Biochemist: The target is a DUF3284 domain-containing protein from Marinilactibacillus.

Target sequence: MKIDKKLKISTDQFYKQLIRSIQNDILTQTGEEVLEHELEGYSYDKNFPNNQIATMTITEIIHNKIYEYKMVTDKNIIVSRYTISSQEKNTCEVEYEEHVEFEGALQSLNDSFMGSVMMYFKKRRFASMLSNVERTVNKNESNE

Starting minibinder: DDDLIDDMIEILKEFGYELVERYEEKTDLYYYQKALIRDKKDGKKYRIEFVRFDDGFIYLDIYKVKE

The predicted pose of the binder on its target:
């Protein structure tokens, strides 16, 4: 899955919000404070429903450019990559790529109606999440 | 945002699926929703899982259920 979205916030503003989100999750899940330059290669367990654990690994960080992680669940391996660029002041373009490797029978959904439904709602949710990031950043800037 | 699974179910009903059962759970770490749905044409079952975490991360999955 690949989605592109242009935001009315700077590259630095978007990237900082992404890093803050992962740092907060690491703190919540493990109790550890991890600095930005320590994130690449860091791995931790995230608590899922039904006493399941997903293993999160931050696989690549390039300041203001790239944030990539891998999540291993009991059903699949998900690699998510944010690529951030700017062509204008106070804007950024965010490219989101998601690659999912299925373990077992879930591979058949890509050729089904259900795979199409899943893709549509994944895209819809991602667009909403980016809009929320943009609003959060703009609210914070207004208070400065 | 929590209505996303509701919209999924309503769309699936328009395409010949039916809701069999639904479950939700909220903890200090996440809000979890799941639904079991059935294709009326062939009886095949699918499960939708939706997890919203405190940091705003959302996990969404749809998979076949064994018959």
């Amino acid at each position: 899955m690949k989605i592109d979205k242009k935001l009315k916030i700077s590259t630095d503003q978007f990237y900082k919000q992404l890093i803050r989100s992962i740092q907060n999750d690491i703190l919540t899940q493990t109790g550890e404070e991890v600095l930005e330059h320590e994130l690449e290669g860091y791995s931790y367990d995230k608590n899922f429903p039904n006493n399941q654990i997903a293993t999160m690994t931050i696989t690549e960080i390039i300041h203001n450019k790239i944030y990539e992680y891998k999540m291993v669940t009991d059903k699949n391996i998900i690699v998510s990559r944010y690529t951030i660029s700017s062509q204008e002041k106070n804007t950024c373009e965010v490219e989101y790529e998601e690659h999912v490797e299925f373990e077992g029978a879930l591979q058949s959904l890509n050729d089904s109606f259900m795979g199409s439904v899943m893709m549509y709602f994944k895209k819809r949710r991602f667009a909403s999440m980016l809009s929320n990031v943009e609003r959060t950043v703009n609210k914070n800037e207004s208070n400065e | 945002d929590d209505d996303l699974i509701d919209d999924m179910i309503e769309i699936l009903k328009e395409f010949g699926y039916e809701l069999v059962e639904r479950y939700e759970e909220k903890t200090d770490l996440y809000y979890y929703q799941k639904a079991l749905i059935r294709d009326k044409k062939d009886g095949k079952k699918y499960r939708i899982e939706f997890v919203r975490f405190d940091d705003g991360f959302i996990y969404l999955d749809i998979y076949k259920v064994k018959e």

Structural biologist: Every structure and binding change here is computed, reflecting how a model rates each variant's interface rather than any measurement.

Biochemist: What happens with p.Phe15Tyr and p.Leu60Phe in the binder?

Structural biologist: Phe15, on helix 1, touches target Phe113, while Leu60, on strand 4, meets target Phe121 and Lys122. The pair is predicted to improve binding and becomes the incumbent, the design to build on. Tyr15 keeps its partner, and Phe60 adds target Met118. The ring may fill that hydrophobic patch better, though neither substitution can be credited alone.

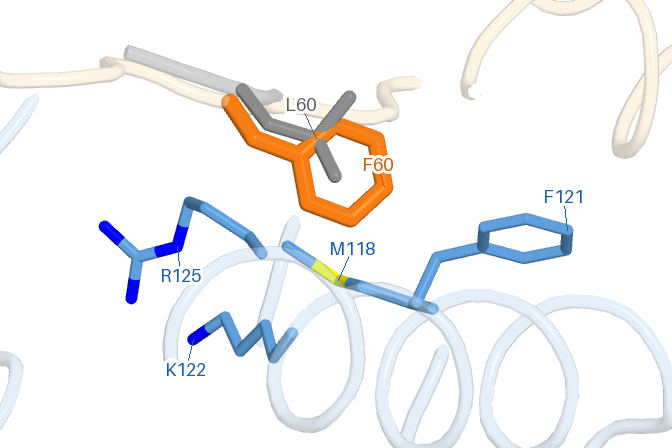
p.Leu60Phe, with the old side chain gray, the new one orange, and target Met118, Phe121, Lys122 and Arg125 blue. The close-ups each come from a single predicted structure, whose polar contacts are dashed; the text follows the consensus of the predictions, so the two can differ.

Biochemist: How about p.Met8Asn with p.Phe53Asn?

Structural biologist: Helical Met8 lies against target Val117 and Phe121, and Phe53, on strand 3, against target Lys46 and Phe48. Predicted affinity is much lower. The asparagines hydrogen-bond to target Arg124 and Asp25, respectively, but of their old partners only Phe121 remains. Those bonds probably cannot repay the lost nonpolar packing.

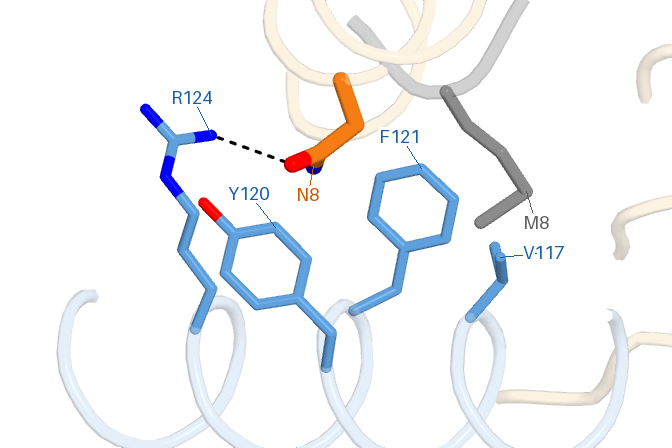
p.Met8Asn with target Val117, Tyr120, Phe121 and Arg124.

Biochemist: And p.Tyr30Lys, on strand 2?

Structural biologist: Tyr30 rests on target Phe48 and Pro49. This variant scores far below the incumbent. Lysine retains only Pro49, suggesting that a flexible, charged chain is a poor replacement for a ring beside Phe48.

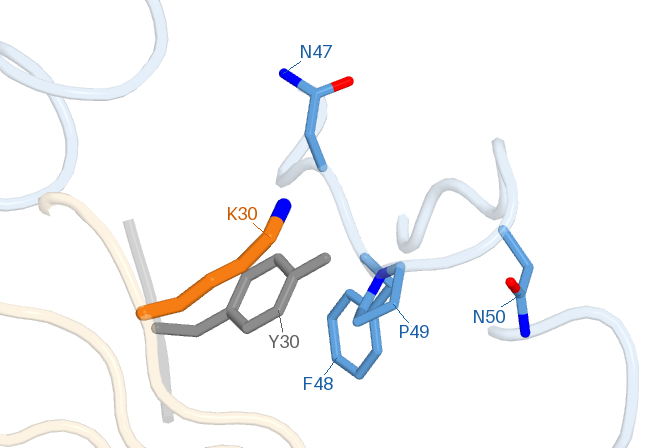
p.Tyr30Lys with target Asn47, Phe48, Pro49 and Asn50.

Biochemist: What does p.Met8His do?

Structural biologist: Met8 spans target Val117 and Phe121, and the substitution is predicted to weaken binding. Histidine keeps Phe121 but loses Val117, and neighboring binder Asp7 loses packing too. A rigid, polar ring probably follows this surface less well than methionine.

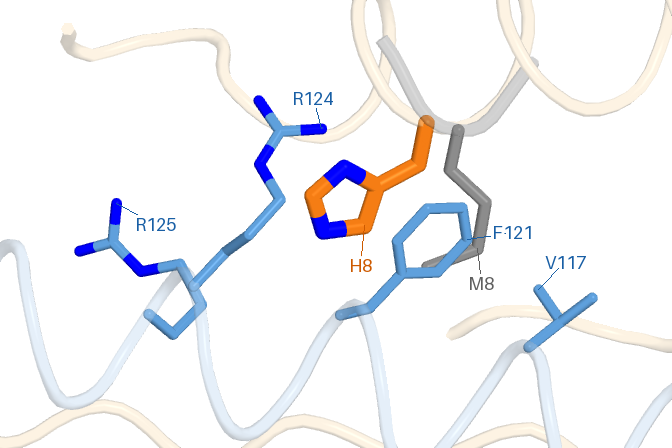
p.Met8His with target Val117, Phe121, Arg124 and Arg125.

Biochemist: What about p.Leu12Trp, a turn along the helix?

Structural biologist: Leu12 nestles against target Met114 and Val117. The change is computed to be strongly unfavorable. Tryptophan leaves both for target Phe113, and binder Asp7 and Ile11 lose target Phe121. Its bulk may shift how the helix sits.

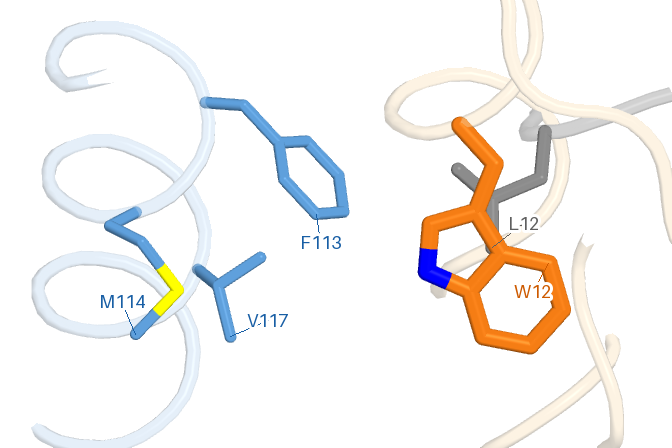
p.Leu12Trp with target Phe113, Met114 and Val117.

Biochemist: How do p.Asp55His and p.Tyr63Glu fare together?

Structural biologist: Asp55, in a loop, touches target Ser21 and the similarly charged Asp25. Tyr63, on strand 4, touches target Lys75. Predicted binding is essentially unchanged, so the incumbent stays. His55 hydrogen-bonds with target Ser21, Asn24 and Thr28, and Glu63 forms a salt bridge with Lys75. The cost of shedding water may offset these polar gains, or the substitutions may cancel.

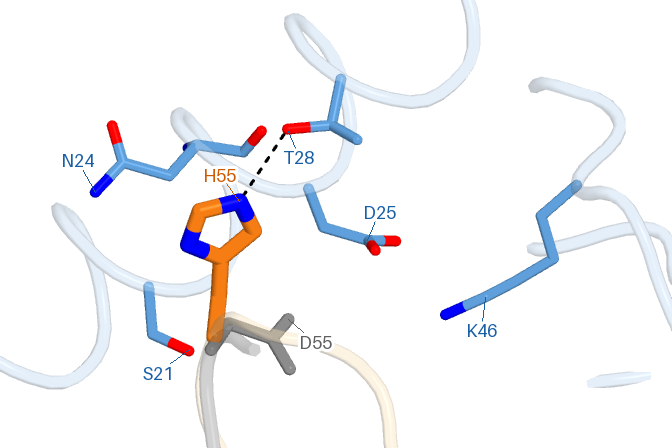
p.Asp55His with target Ser21, Asn24, Asp25, Thr28 and Lys46.

Biochemist: And p.Leu12Asn with p.Tyr32Lys?

Structural biologist: Leu12 contacts target Met114 and Val117, while Tyr32, on strand 2, covers target Pro49. The variant scores far below the incumbent. Its placement is too uncertain to describe new contacts, although removing hydrophobic surface from both helix and sheet is a plausible cause.

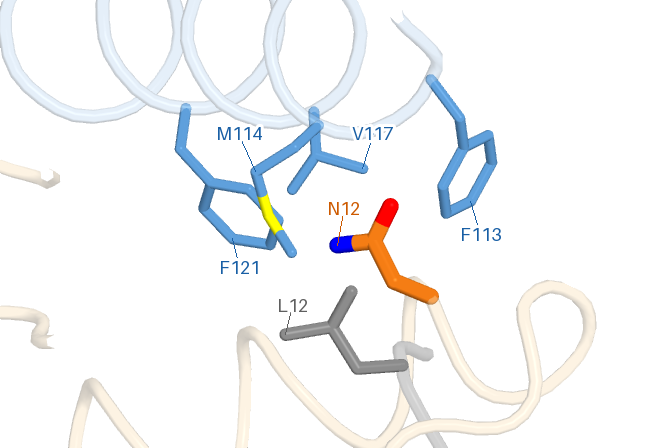
p.Leu12Asn, overlaid on the incumbent's pose, with target Phe113, Met114, Val117 and Phe121.

Biochemist: What comes of p.Tyr30Trp plus p.Phe60Ile?

Structural biologist: Tyr30 meets target Phe48 and Pro49, and Phe60 meets target Met118, Phe121 and Lys122. The variant scores about level with the incumbent and is not adopted. Trp30 adds target Asn47, whereas Ile60 trades its former partners for target Arg125. A gain at one site could be masking a loss at the other.

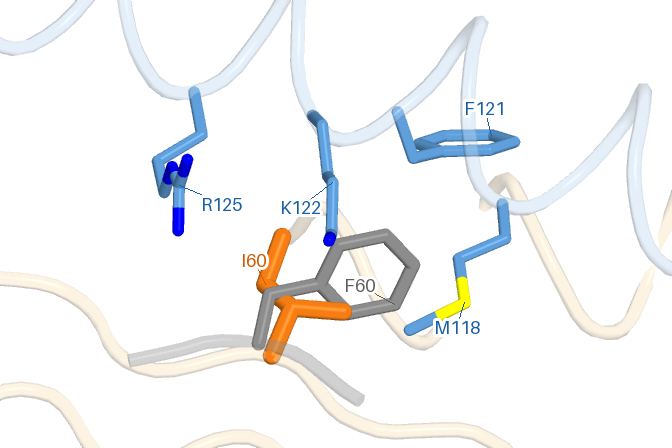
p.Phe60Ile with target Met118, Phe121, Lys122 and Arg125.

Biochemist: What about p.Tyr15Ile?

Structural biologist: Tyr15 leans on target Phe113. Predicted affinity is lower with isoleucine. It still touches Phe113, so the contacts alone do not explain this, though ring-against-ring packing may be preferable.

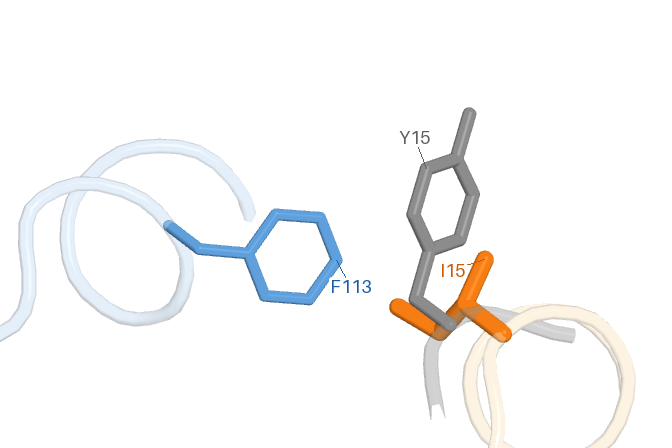
p.Tyr15Ile with target Phe113.

Biochemist: And p.Phe60Tyr?

Structural biologist: Phe60 sits among target Met118, Phe121 and Lys122. Adding the hydroxyl is predicted to impair binding severely. Tyr60 keeps Lys122 and hydrogen-bonds to target Arg125, but leaves Met118 and Phe121. Satisfying the hydroxyl may draw the ring off the hydrophobic patch.

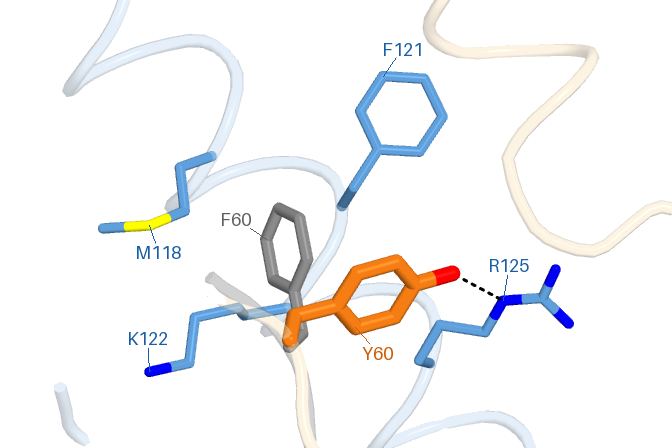
p.Phe60Tyr with target Met118, Phe121, Lys122 and Arg125.

Biochemist: How does p.Phe53Leu fare?

Structural biologist: Phe53 lies against target Lys46 and Phe48. The substitution is computed to be highly unfavorable. Leucine holds only Lys46, and binder Tyr30 also loses Phe48, suggesting that the ring supports an aromatic cluster across the interface.

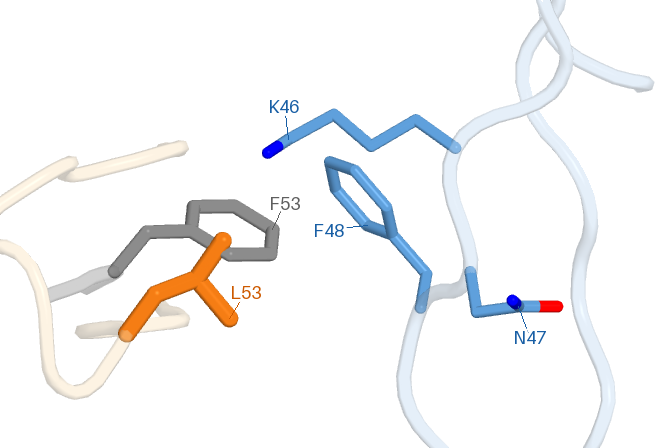
p.Phe53Leu with target Lys46, Asn47 and Phe48.

Biochemist: And p.Phe57Leu, on strand 4?

Structural biologist: Phe57 touches target Tyr69 and Met71. This variant is predicted to strengthen binding and becomes the incumbent. Leucine has the same partners, so the contacts offer no clear explanation. Perhaps the smaller side chain is easier to accommodate.

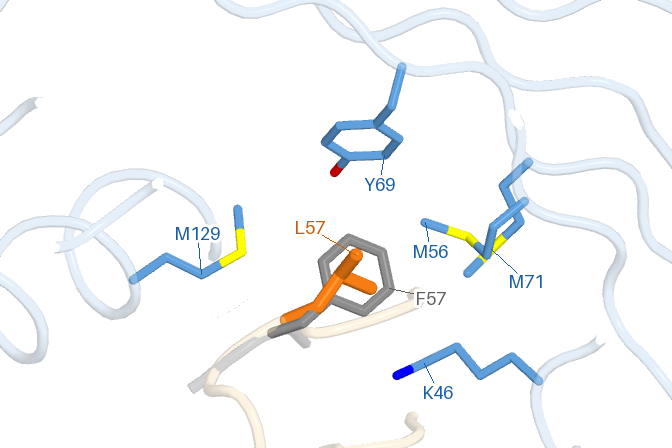
p.Phe57Leu with target Lys46, Met56, Tyr69, Met71 and Met129.

Biochemist: What does p.Val51Arg do?

Structural biologist: Val51, on strand 3, rests on target Pro49. Predicted affinity is far lower. Arginine contacts target Phe48 instead, and binder Ile58 loses target Met129. A long, charged chain may unsettle the sheet's fit where compact valine sits comfortably.

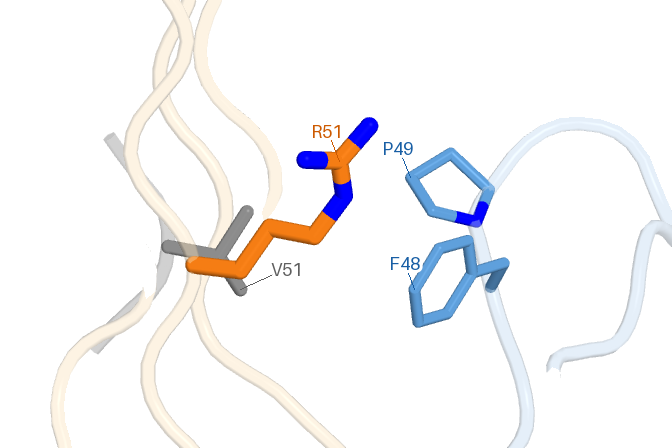
p.Val51Arg with target Phe48 and Pro49.

Biochemist: How about p.Leu4Phe with p.Lys64Arg?

Structural biologist: Helical Leu4 meets target Phe121, Arg124 and Arg125, while Lys64, on strand 4, just grazes target Leu106. The pair scores below the incumbent. Phe4 keeps the same partners and Arg64 makes no lasting contact, leaving both the cause and the responsible substitution unclear.

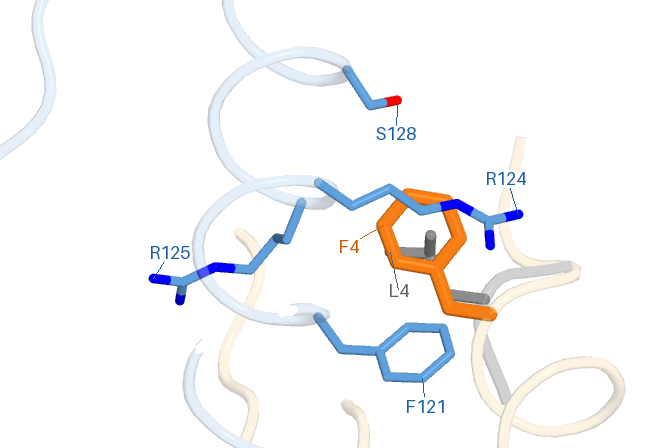
p.Leu4Phe with target Phe121, Arg124, Arg125 and Ser128.

Biochemist: And p.Ile62Met?

Structural biologist: Ile62, on strand 4, contacts target Leu106, Met114 and Met118. The substitution is computed to be favorable and is carried forward. Met62 keeps both methionines and exchanges Leu106 for target Leu109. Its unbranched, flexible chain may conform better to this nonpolar surface.

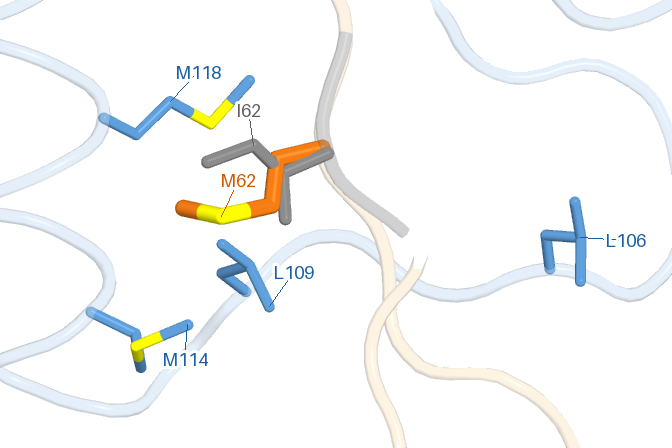
p.Ile62Met with target Leu106, Leu109, Met114 and Met118.

Biochemist: What happens with p.Met8Val and p.Leu12Phe?

Structural biologist: Both original residues touch target Val117, with Met8 also on target Phe121 and Leu12 on target Met114. The pair is predicted to weaken binding sharply. Val8 loses Val117, while Phe12 keeps its partners and adds target Phe113. Short reach at position 8 and excess bulk at 12 would both fit earlier variants, but cannot be separated here.

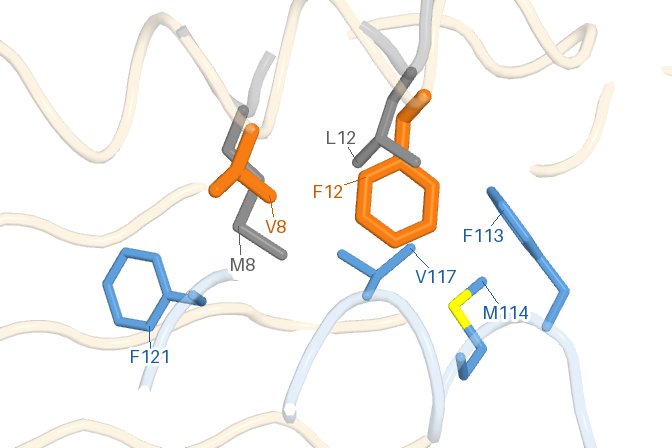
p.Leu12Phe and p.Met8Val with target Phe113, Met114, Val117 and Phe121.

Biochemist: What about p.Asp1Glu with p.Ile58Ser?

Structural biologist: Terminal Asp1 has no stable partner. Ile58, on strand 4, lies against target Arg125 and Met129, and its backbone hydrogen-bonds to Arg125. The variant scores far below the incumbent. Glu1 only brushes target Arg125 and Asn132, and Ser58 has no persistent contact. Losing isoleucine's packing seems the likelier cause, though it is not isolated.

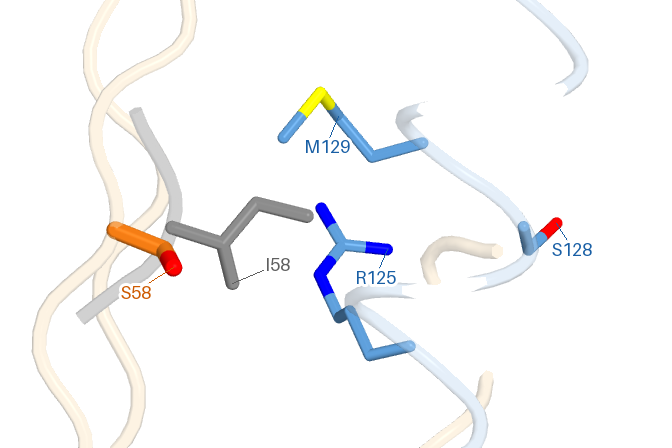
p.Ile58Ser with target Arg125, Ser128 and Met129.

Biochemist: Which design is best overall?

Structural biologist: The one carrying p.Phe15Tyr, p.Phe57Leu, p.Leu60Phe and p.Ile62Met. It scores far above the start, with a confidently predicted interface.

Its sequence: DDDLIDDMIEILKEYGYELVERYEEKTDLYYYQKALIRDKKDGKKYRIEFVRFDDGLIYFDMYKVKE

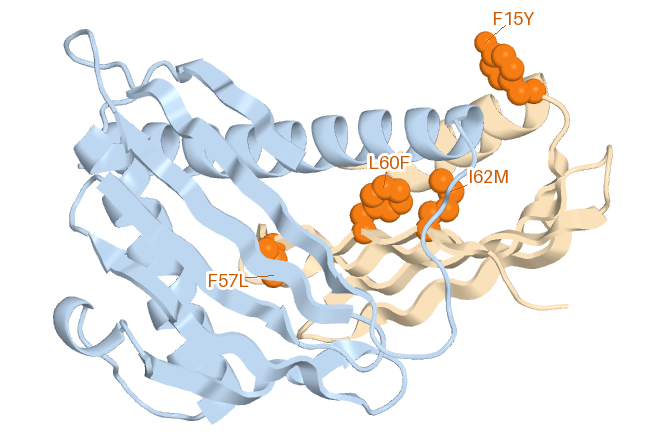
The final complex, with the target pale blue, the binder pale orange and side chains differing from the start as orange spheres.

Biochemist: So what does this target want from a binder?

Structural biologist: The predictions favor well-fitted hydrophobic packing on two patches. Against the target helix bearing Phe113, Met114, Val117, Met118 and Phe121, they favor binder Met8, Leu12, an aromatic ring at 15 and flexible Met62. Phenylalanine is preferred to tyrosine at 60, and Ile58 appears to extend the packing to target Arg125 and Met129.

Around target Phe48 and Pro49, they favor aromatic rings at binder positions 30 and 53, with compact Val51. Leucine is preferred to phenylalanine at 57, although it shows no steady contact in the final model.

They disfavor lysine at 30, arginine at 51, tryptophan at 12, and variants that swap core nonpolar packing for small polar side chains. Extra hydrogen bonds or salt bridges are no assurance of higher predicted affinity.